Q: What chemical problem does this site pose for a binder?

A: The target is a Cyclic-phosphate processing Receiver domain-containing protein from Flavobacteriaceae. Its helical surface mixes tyrosines and aliphatic side chains with charged and amide groups, so a nanobody must cover greasy patches while giving polar neighbors suitable partners. All structures and binding outcomes here are computed, not measured.

Q: The target sequence is: MKKLFLDDVRTIDMIYDKSMESEFDIVRTFDEFVAYINKNGLPNYISFDNDLGLGEDGKIAPDGLAAAKWLVYESGLDLKDLEFYVHSANPVAAEQIKGLLTNYIKHLKATE

The starting nanobody is: EVQLVESGGGLVQAGGSLRLSCVASGITSNLDAMAWYRQPPGNERDWVATILGSRTKYADSVKGRFTVSRDNAKNTLYLQMNSLEPEDTATYYCWDIVNDIWGQGTLVTVSS

Modelled complex:
């Protein structure tokens, strides 16, 4: 099972050891993230950036927090065994993504 | 700084109804990912209901009797409890999933 790396510009070796590059698939946008997971199912590990740049309309694109929210609110997937990391340097966004995923997964384990 | 305060608990006869409120104060954006739990006397905290964006989910024991809703203008989460049974006797807590913050609880006692 491939790990998933969500980042609009960076490569795996900028965040992880270069030897890990073959372990990841890369998606560059919110829409690619959703399409990847709808096609392939939930990866065992997801690495999130937050800032995903501008969309085709020149406005700020949906970000990594939007991807995490889609995963929790809309995907319908069982996240109990998901591992994740937030590789964003944005401390506010990183705390929000971490809080949502960590606490929701803890809740799932306590209720299911 | 961020606080959740539950209210609306009390003594009610079996078959009756109560509406619980959970008011958020401090630095909170919205009630986007929230849950209700309850702790029966002498027992562990049990999940009751969850609201994630527009999606709601209920424990089997309360389905059809309890409804979660929110009023973002008032920063308030509601739990409407109908057809109450003595087994519903518990202290009810609201939980902010993203921030991992719990209210102090409101006691509901259902007499037969």
């Amino acid at each position: 099972m491939k790990k998933l790396f969500l980042d609009d510009v960076r490569t795996i070796d900028m965040i992880y050891d270069k030897s890990m590059e073959s372990e990841f698939d890369i998606v560059r946008t919110f829409d690619e993230f959703v399409a990847y997971i709808n096609k392939n199912g939930l990866p065992n590990y997801i690495s999130f950036d937050n800032d995903l740049g501008l969309g085709e309309d020149g406005k700020i694109a949906p970000d990594g927090l939007a991807a995490a929210k889609w995963l929790v609110y809309e995907s319908g997937l069982d996240l109990k065994d998901l591992e994740f990391y937030v590789h964003s340097a944005n401390p506010v966004a990183a705390e929000q993504i971490k809080g949502l995923l960590t606490n929701y997964i803890k809740h799932l384990k306590a209720t299911e | 700084e961020v606080q959740l305060v539950e209210s609306g608990g009390g003594l009610v006869q079996a078959g009756g109804s109560l509406r619980l409120s959970c008011v958020a104060s401090g630095i909170t954006s919205n009630l986007d990912a929230m849950a209700w739990y309850r702790q029966p006397p002498g027992n562990e905290r049990d999940w009751v209901a969850t609201i994630l964006g527009s999606r709601t989910k209920y424990a089997d024991s309360v389905k059809g009797r309890f409804t979660v809703s929110r009023d973002n203008a008032k920063n308030t989460l509601y739990l409407q409890m109908n057809s109450l049974e003595p087994e519903d006797t518990a202290t009810y807590y609201c939980w902010d999933i993203v921030n991992d913050i719990w209210g102090q609880g409101t006691l509901v006692t259902v007499s037969s």

How are variants compared?

A: Each is judged against the template, meaning the best design so far. Mutations are always in the binder, and numbering runs sequentially along each chain, without an antibody scheme.

Q: How does binding shift, if at all, with D32S?

A: It shifts sharply downward in the prediction. In CDR1, D32 forms a salt bridge with target K69 and rests against target Y73. Serine is shorter and uncharged, so it probably cannot serve that lysine, and the variant has no reliable docking arrangement.

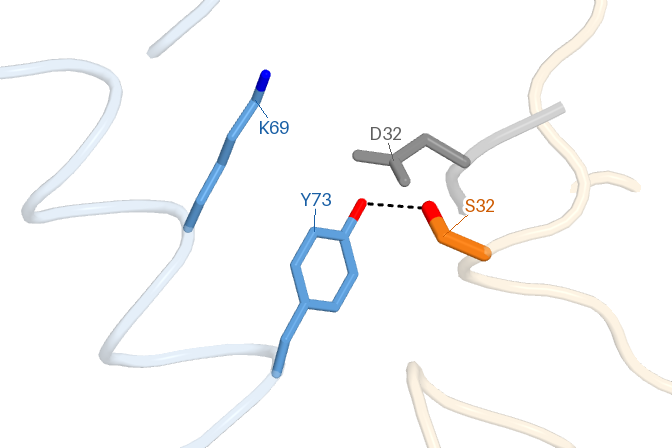
D32S near target K69 and Y73, with the old side chain gray, the new one orange and target residues blue. The close-ups each come from a single predicted structure, whose polar contacts are dashed; some don't hold up in repeat predictions, and the text doesn't count them.

Q: Will the target be bound less tightly after S54R and R55N?

A: No, more tightly, the prediction says, and this becomes the template. In CDR2, position 54 makes no lasting contact before or after. N55 keeps the arginine's hydrogen bond to the target's Y73 backbone and adds one to target E74. A compact amide may suit this spot, though neither mutation is tested alone.

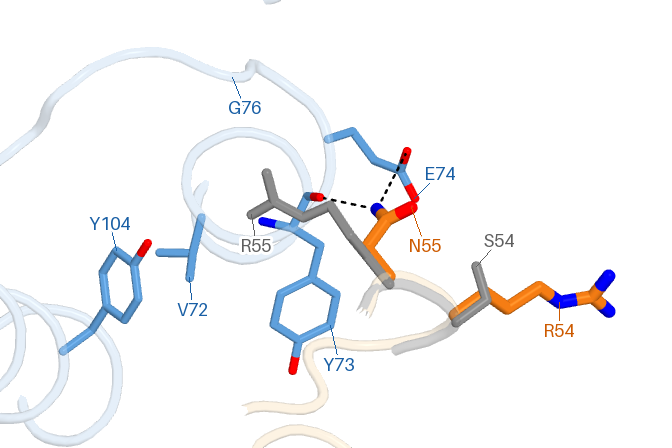
R55N and S54R with target V72, Y73, E74, G76 and Y104.

Q: If the W95F variant were made, would it lose grip?

A: Yes, its predicted grip loosens greatly. W95 in CDR3 lies against target N103 and H107, whereas the smaller phenylalanine makes no stable contact. Binder T50 and I97 gain contacts with H107, but W47 loses it and D32 loses its polar bonds. The broad indole seems to support the surrounding interface.

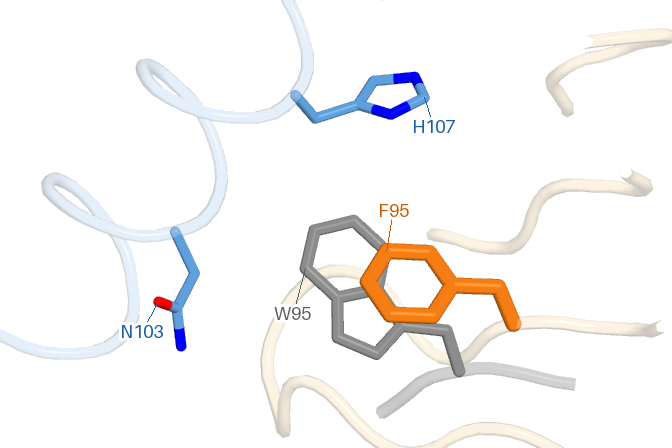
W95F with target N103 and H107.

Q: Any binding benefit from D100N?

A: No predicted benefit, no harm, so the template stands. Aspartate and the similarly shaped asparagine both lean on target N103 from CDR3, suggesting that the charge is dispensable.

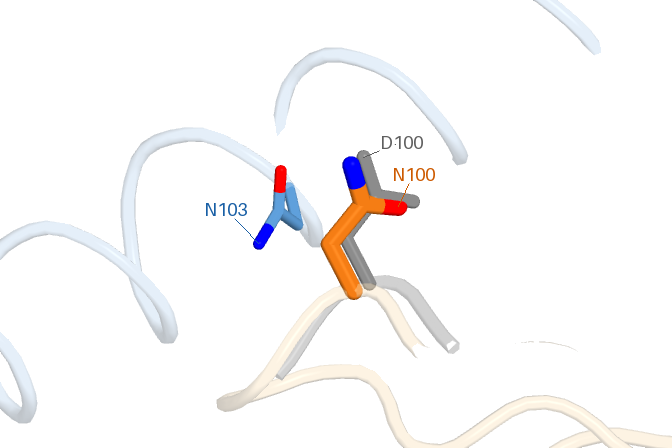
D100N with target N103.

Q: Does D32W retain, exceed or fall short of the template's binding?

A: It is predicted to fall far short. In this template, D32 pairs with target K69 and hydrogen bonds to target Y73 while touching its side chain. Tryptophan brings bulk without negative charge, and no trustworthy complex emerges. As with serine, losing the carboxylate may be the trouble.

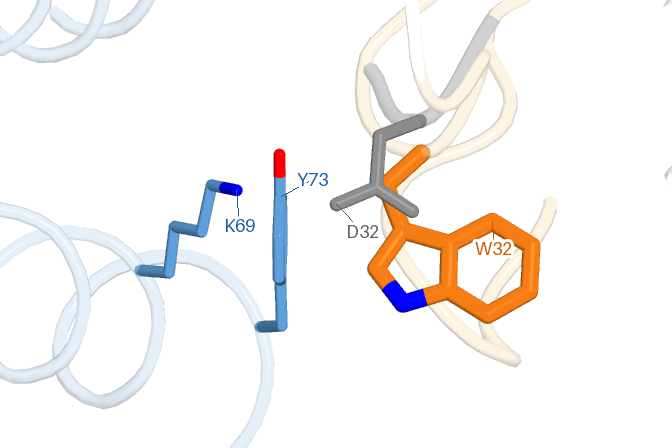
D32W with target K69 and Y73.

Q: Is A33I deleterious to binding?

A: Yes, severely so in the prediction. The methyl group of A33 in CDR1 sits against target Y73. With isoleucine the binder's placement becomes uncertain, perhaps because a branched side chain needs more room than the ring allows.

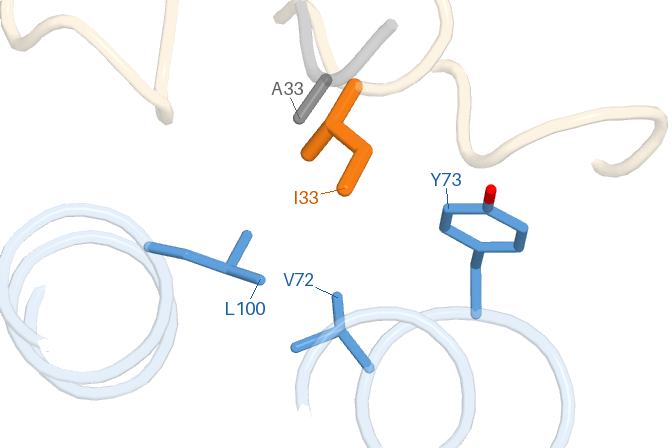
A33I with target V72, Y73 and L100.

Q: Which way does binding shift with D100H?

A: Steeply downward, as computed. D100 only rests on target N103, yet histidine leaves no dependable binding mode. Since asparagine is tolerated, the ring's size or shape is a likelier cause than the lost charge.

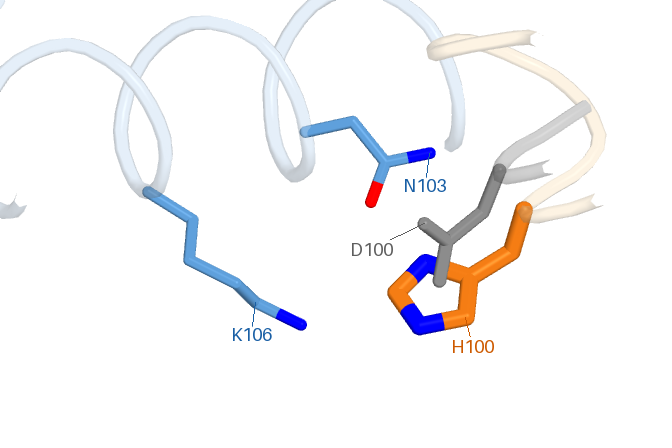
D100H with target N103 and K106.

Q: Will the target be held less tightly after L52R and G53Y?

A: Yes, far less tightly, by prediction. In CDR2, L52 nestles among target V72, Y73 and Y104, while G53 just grazes Y73. The variant cannot be placed with confidence. Charge in a hydrophobic patch or bulk replacing glycine could each be responsible.

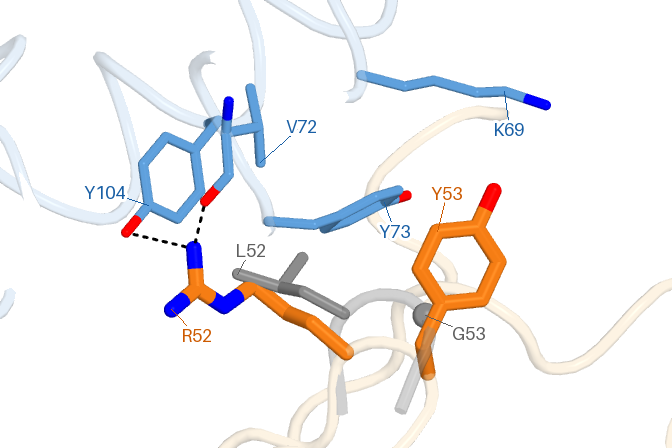
L52R and G53Y with target K69, V72, Y73 and Y104.

Q: Would a variant with A33V and T50V lose grip?

A: Yes, its modelled grip loosens. V33 keeps target Y73 and reaches target L100, and V50 in CDR2 presses on target H107, which threonine only brushes. However, binder D32 loses its polar bonds and L52 leaves target V72. The added packing may displace better contacts, though the blame cannot be divided.

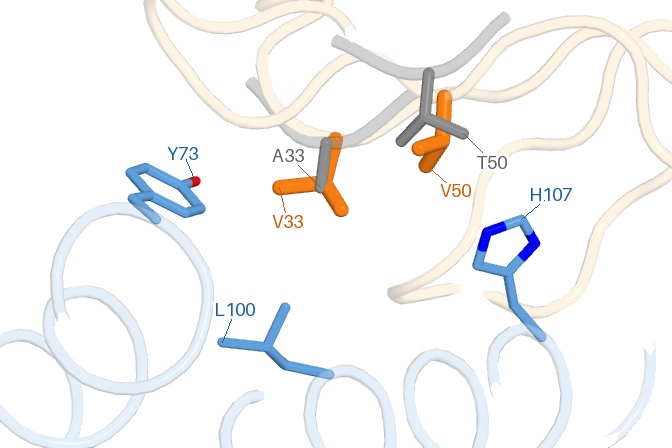
A33V and T50V with target Y73, L100 and H107.

Q: Does G53L bring any binding benefit?

A: None; it is a large predicted liability. Glycine hardly meets target Y73, and leucine yields no convincing complex. A bulky hydrophobic group may fit this part of the loop poorly.

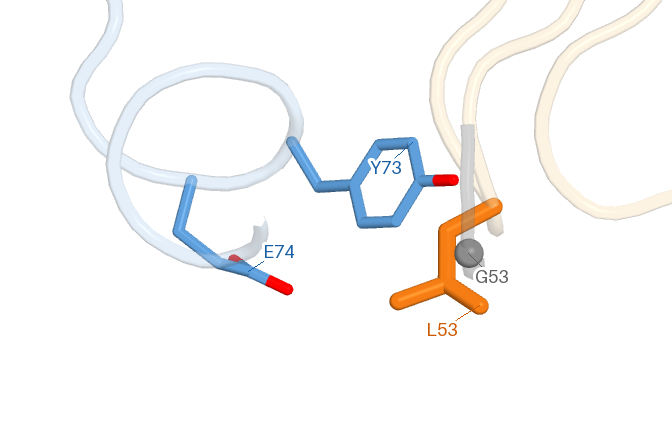
G53L with target Y73 and E74.

Q: Does N99Y match, exceed or fall short of the template?

A: It exceeds it in predicted binding and is carried forward. N99 in CDR3 has no consistent partner, whereas tyrosine lies against target E95 and hydrogen bonds to target Q96. A long ring with a polar tip apparently extends the interface.

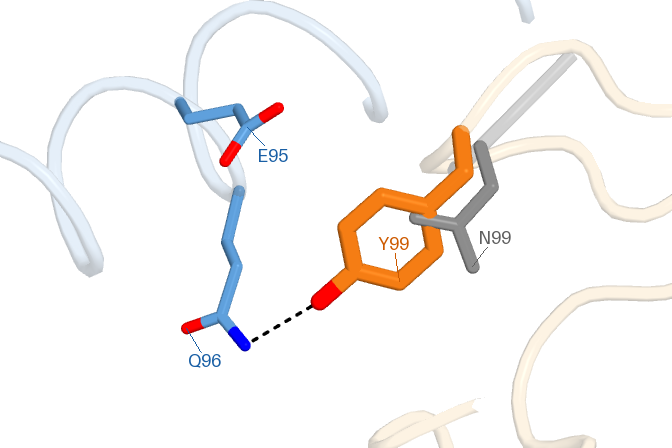
N99Y with target E95 and Q96.

Q: Are N55V and I97Y together deleterious?

A: Yes, they are predicted to weaken binding. Valine gives up the hydrogen bond to the target's Y73 backbone. In CDR3, Y97 keeps isoleucine's backbone bond to target N103 and contact with Y104, but trades packing on N103 for H107. Binder V98 also loses its backbone bond to N103, so either mutation could be costly.

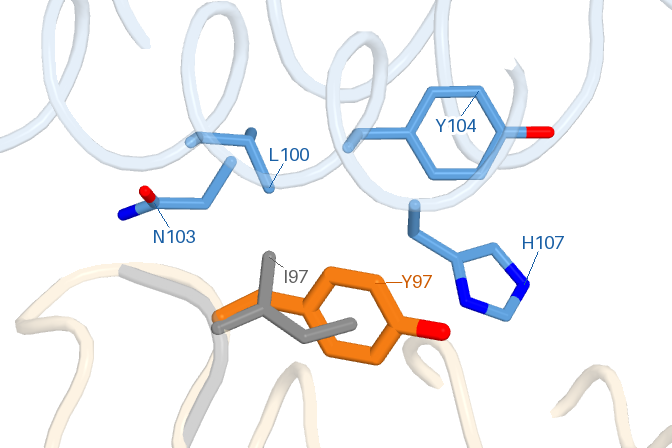
I97Y with target L100, N103, Y104 and H107.

Q: How does binding shift with Y99K?

A: Downward, in the model. Tyrosine's contacts with target E95 and Q96 vanish, and lysine settles on no partner despite the nearby glutamate. This supports the value of the ring over a flexible positive charge.

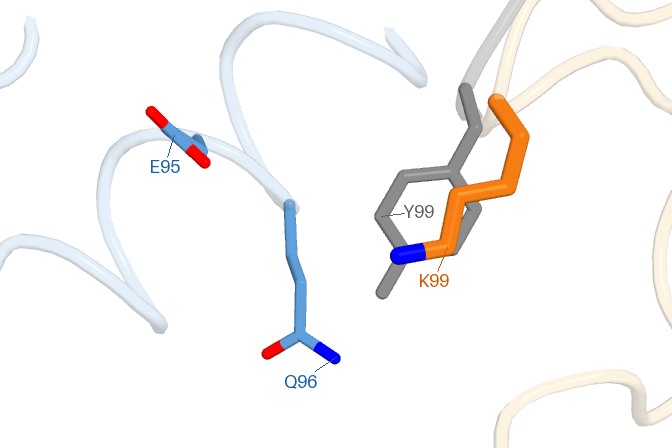
Y99K with target E95 and Q96.

Q: Will the target be bound less tightly after L52I and D100Q?

A: Yes, much less tightly, according to the prediction. I52 keeps target Y104 but loses V72 and Y73, while Q100 still touches target N103. The binder shifts, gaining contacts at target H107 as D32 loses its polar bonds and A33 leaves Y73. Altered branching at 52 is a plausible cause, but is not isolated.

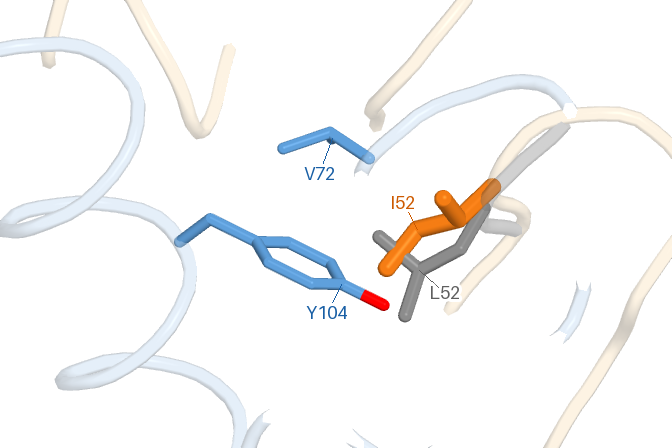
L52I with target V72 and Y104, the old binder laid onto the new pose.

Q: Would D100N loosen the grip of the template that now carries Y99?

A: No, its expected grip stays about the same, and D100 is kept. Asparagine again preserves the contact with target N103.

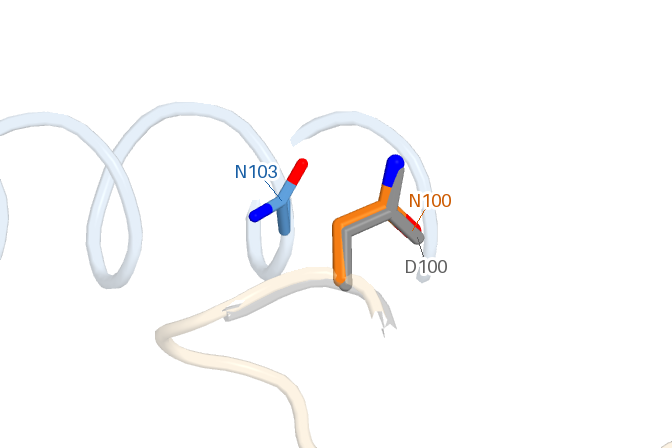
D100N beside target N103.

Q: Any binding benefit from G53W with Y99R?

A: None; the pair is a major computed liability, with no credible docked structure. Arginine removes the ring that meets target E95 and Q96, and tryptophan adds bulk where glycine skims target Y73. Each resembles an earlier unfavorable single mutation, so both may contribute.

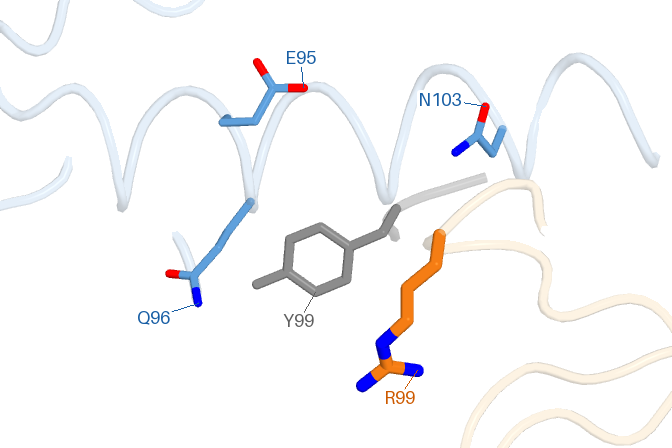
Y99R with target E95, Q96 and N103.

Q: Does the D32S and L52K variant retain, exceed or fall short of the template's binding?

A: It falls far short in the prediction, and its position on the target is unresolved. Serine removes the partner of target K69, and lysine puts charge where leucine meets target V72, Y73 and Y104. D32S is already damaging alone, so this says little about L52K.

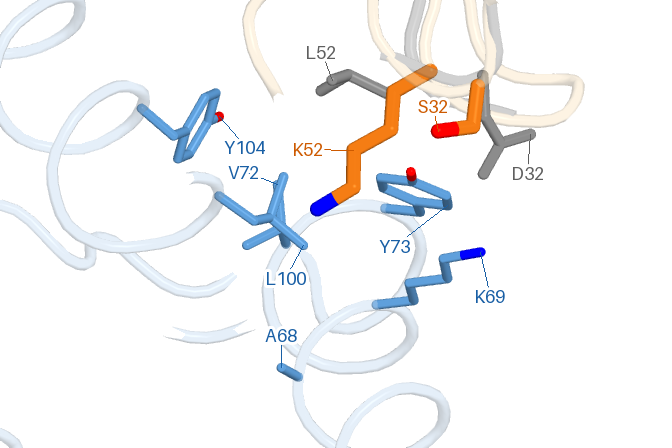
L52K and D32S with target A68, K69, V72, Y73, L100 and Y104, the variant laid onto the earlier design's pose.

Q: Is the combination of T50L and G53D deleterious?

A: No, it is predicted to be about neutral, and the template stays. L50 brushes target Y104 as well as H107. D53 now packs against target Y73, though near the like charge of E74. Binder D32 loses its polar bonds and V98 its backbone bond to target N103, so the contacts do not readily explain the tie.

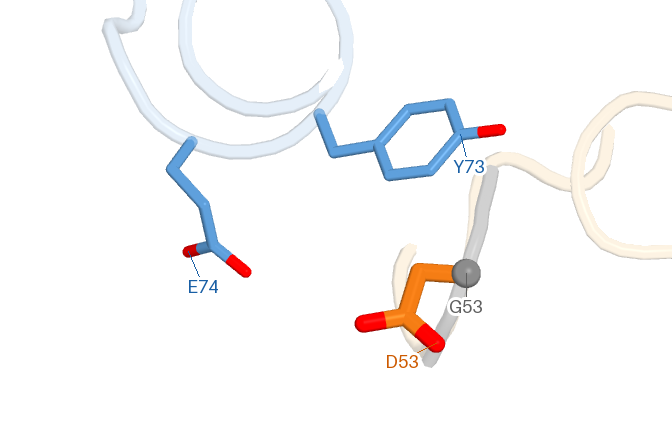
G53D with target Y73 and E74.

Q: How does binding shift with A33L and Y99N?

A: Far downward, as modelled. L33 adds target Y104 to its Y73 contact, while N99 abandons target E95 and Q96. Binder T50 gains a hold on target H107 and Y37 reaches target A110, but D32 and N55 lose their polar bonds. Giving up tyrosine probably hurts, and leucine may also unsettle the fit around Y73.

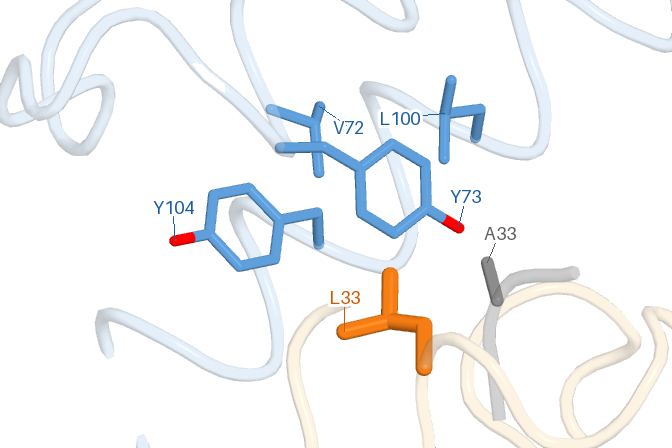
A33L with target V72, Y73, L100 and Y104.

Q: Which design is best overall?

A: The one carrying S54R, R55N and N99Y, which has a confidently modelled interface and far better predicted binding than the start. Its sequence is: EVQLVESGGGLVQAGGSLRLSCVASGITSNLDAMAWYRQPPGNERDWVATILGRNTKYADSVKGRFTVSRDNAKNTLYLQMNSLEPEDTATYYCWDIVYDIWGQGTLVTVSS

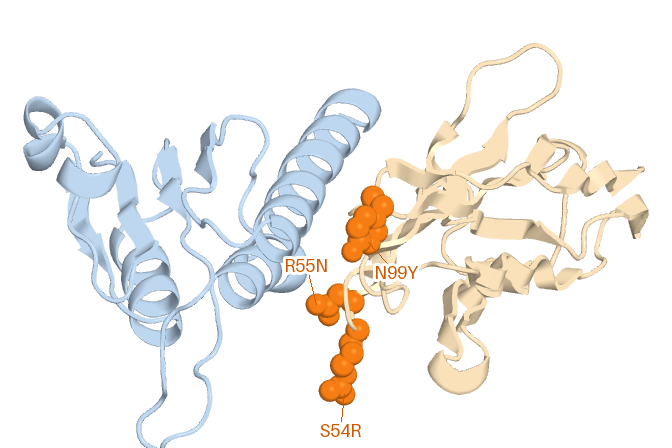
The final complex, with the target pale blue, the binder pale orange and side chains differing from the start as orange spheres.

Q: What does this target want from a binder?

A: Around target K69, V72, Y73 and Y104, the predictions favor aspartate at binder position 32, a small alanine at 33 and leucine at 52. They also favor asparagine at 55, bonding to the Y73 backbone, when paired with arginine at 54.

Along target N103 and H107, they favor tryptophan at 95. Binder I97 and V98 supply backbone bonds to N103, while framework Y37 and W47, never varied, cover H107. Tyrosine at 99 reaches target E95 and Q96, and position 100 accepts aspartate or asparagine.

They disfavor enlarging 33, bulky hydrophobic groups at 53, a smaller ring at 95, lysine at 99 and histidine at 100. Extra packing tends not to pay when the established polar contacts are lost along with it.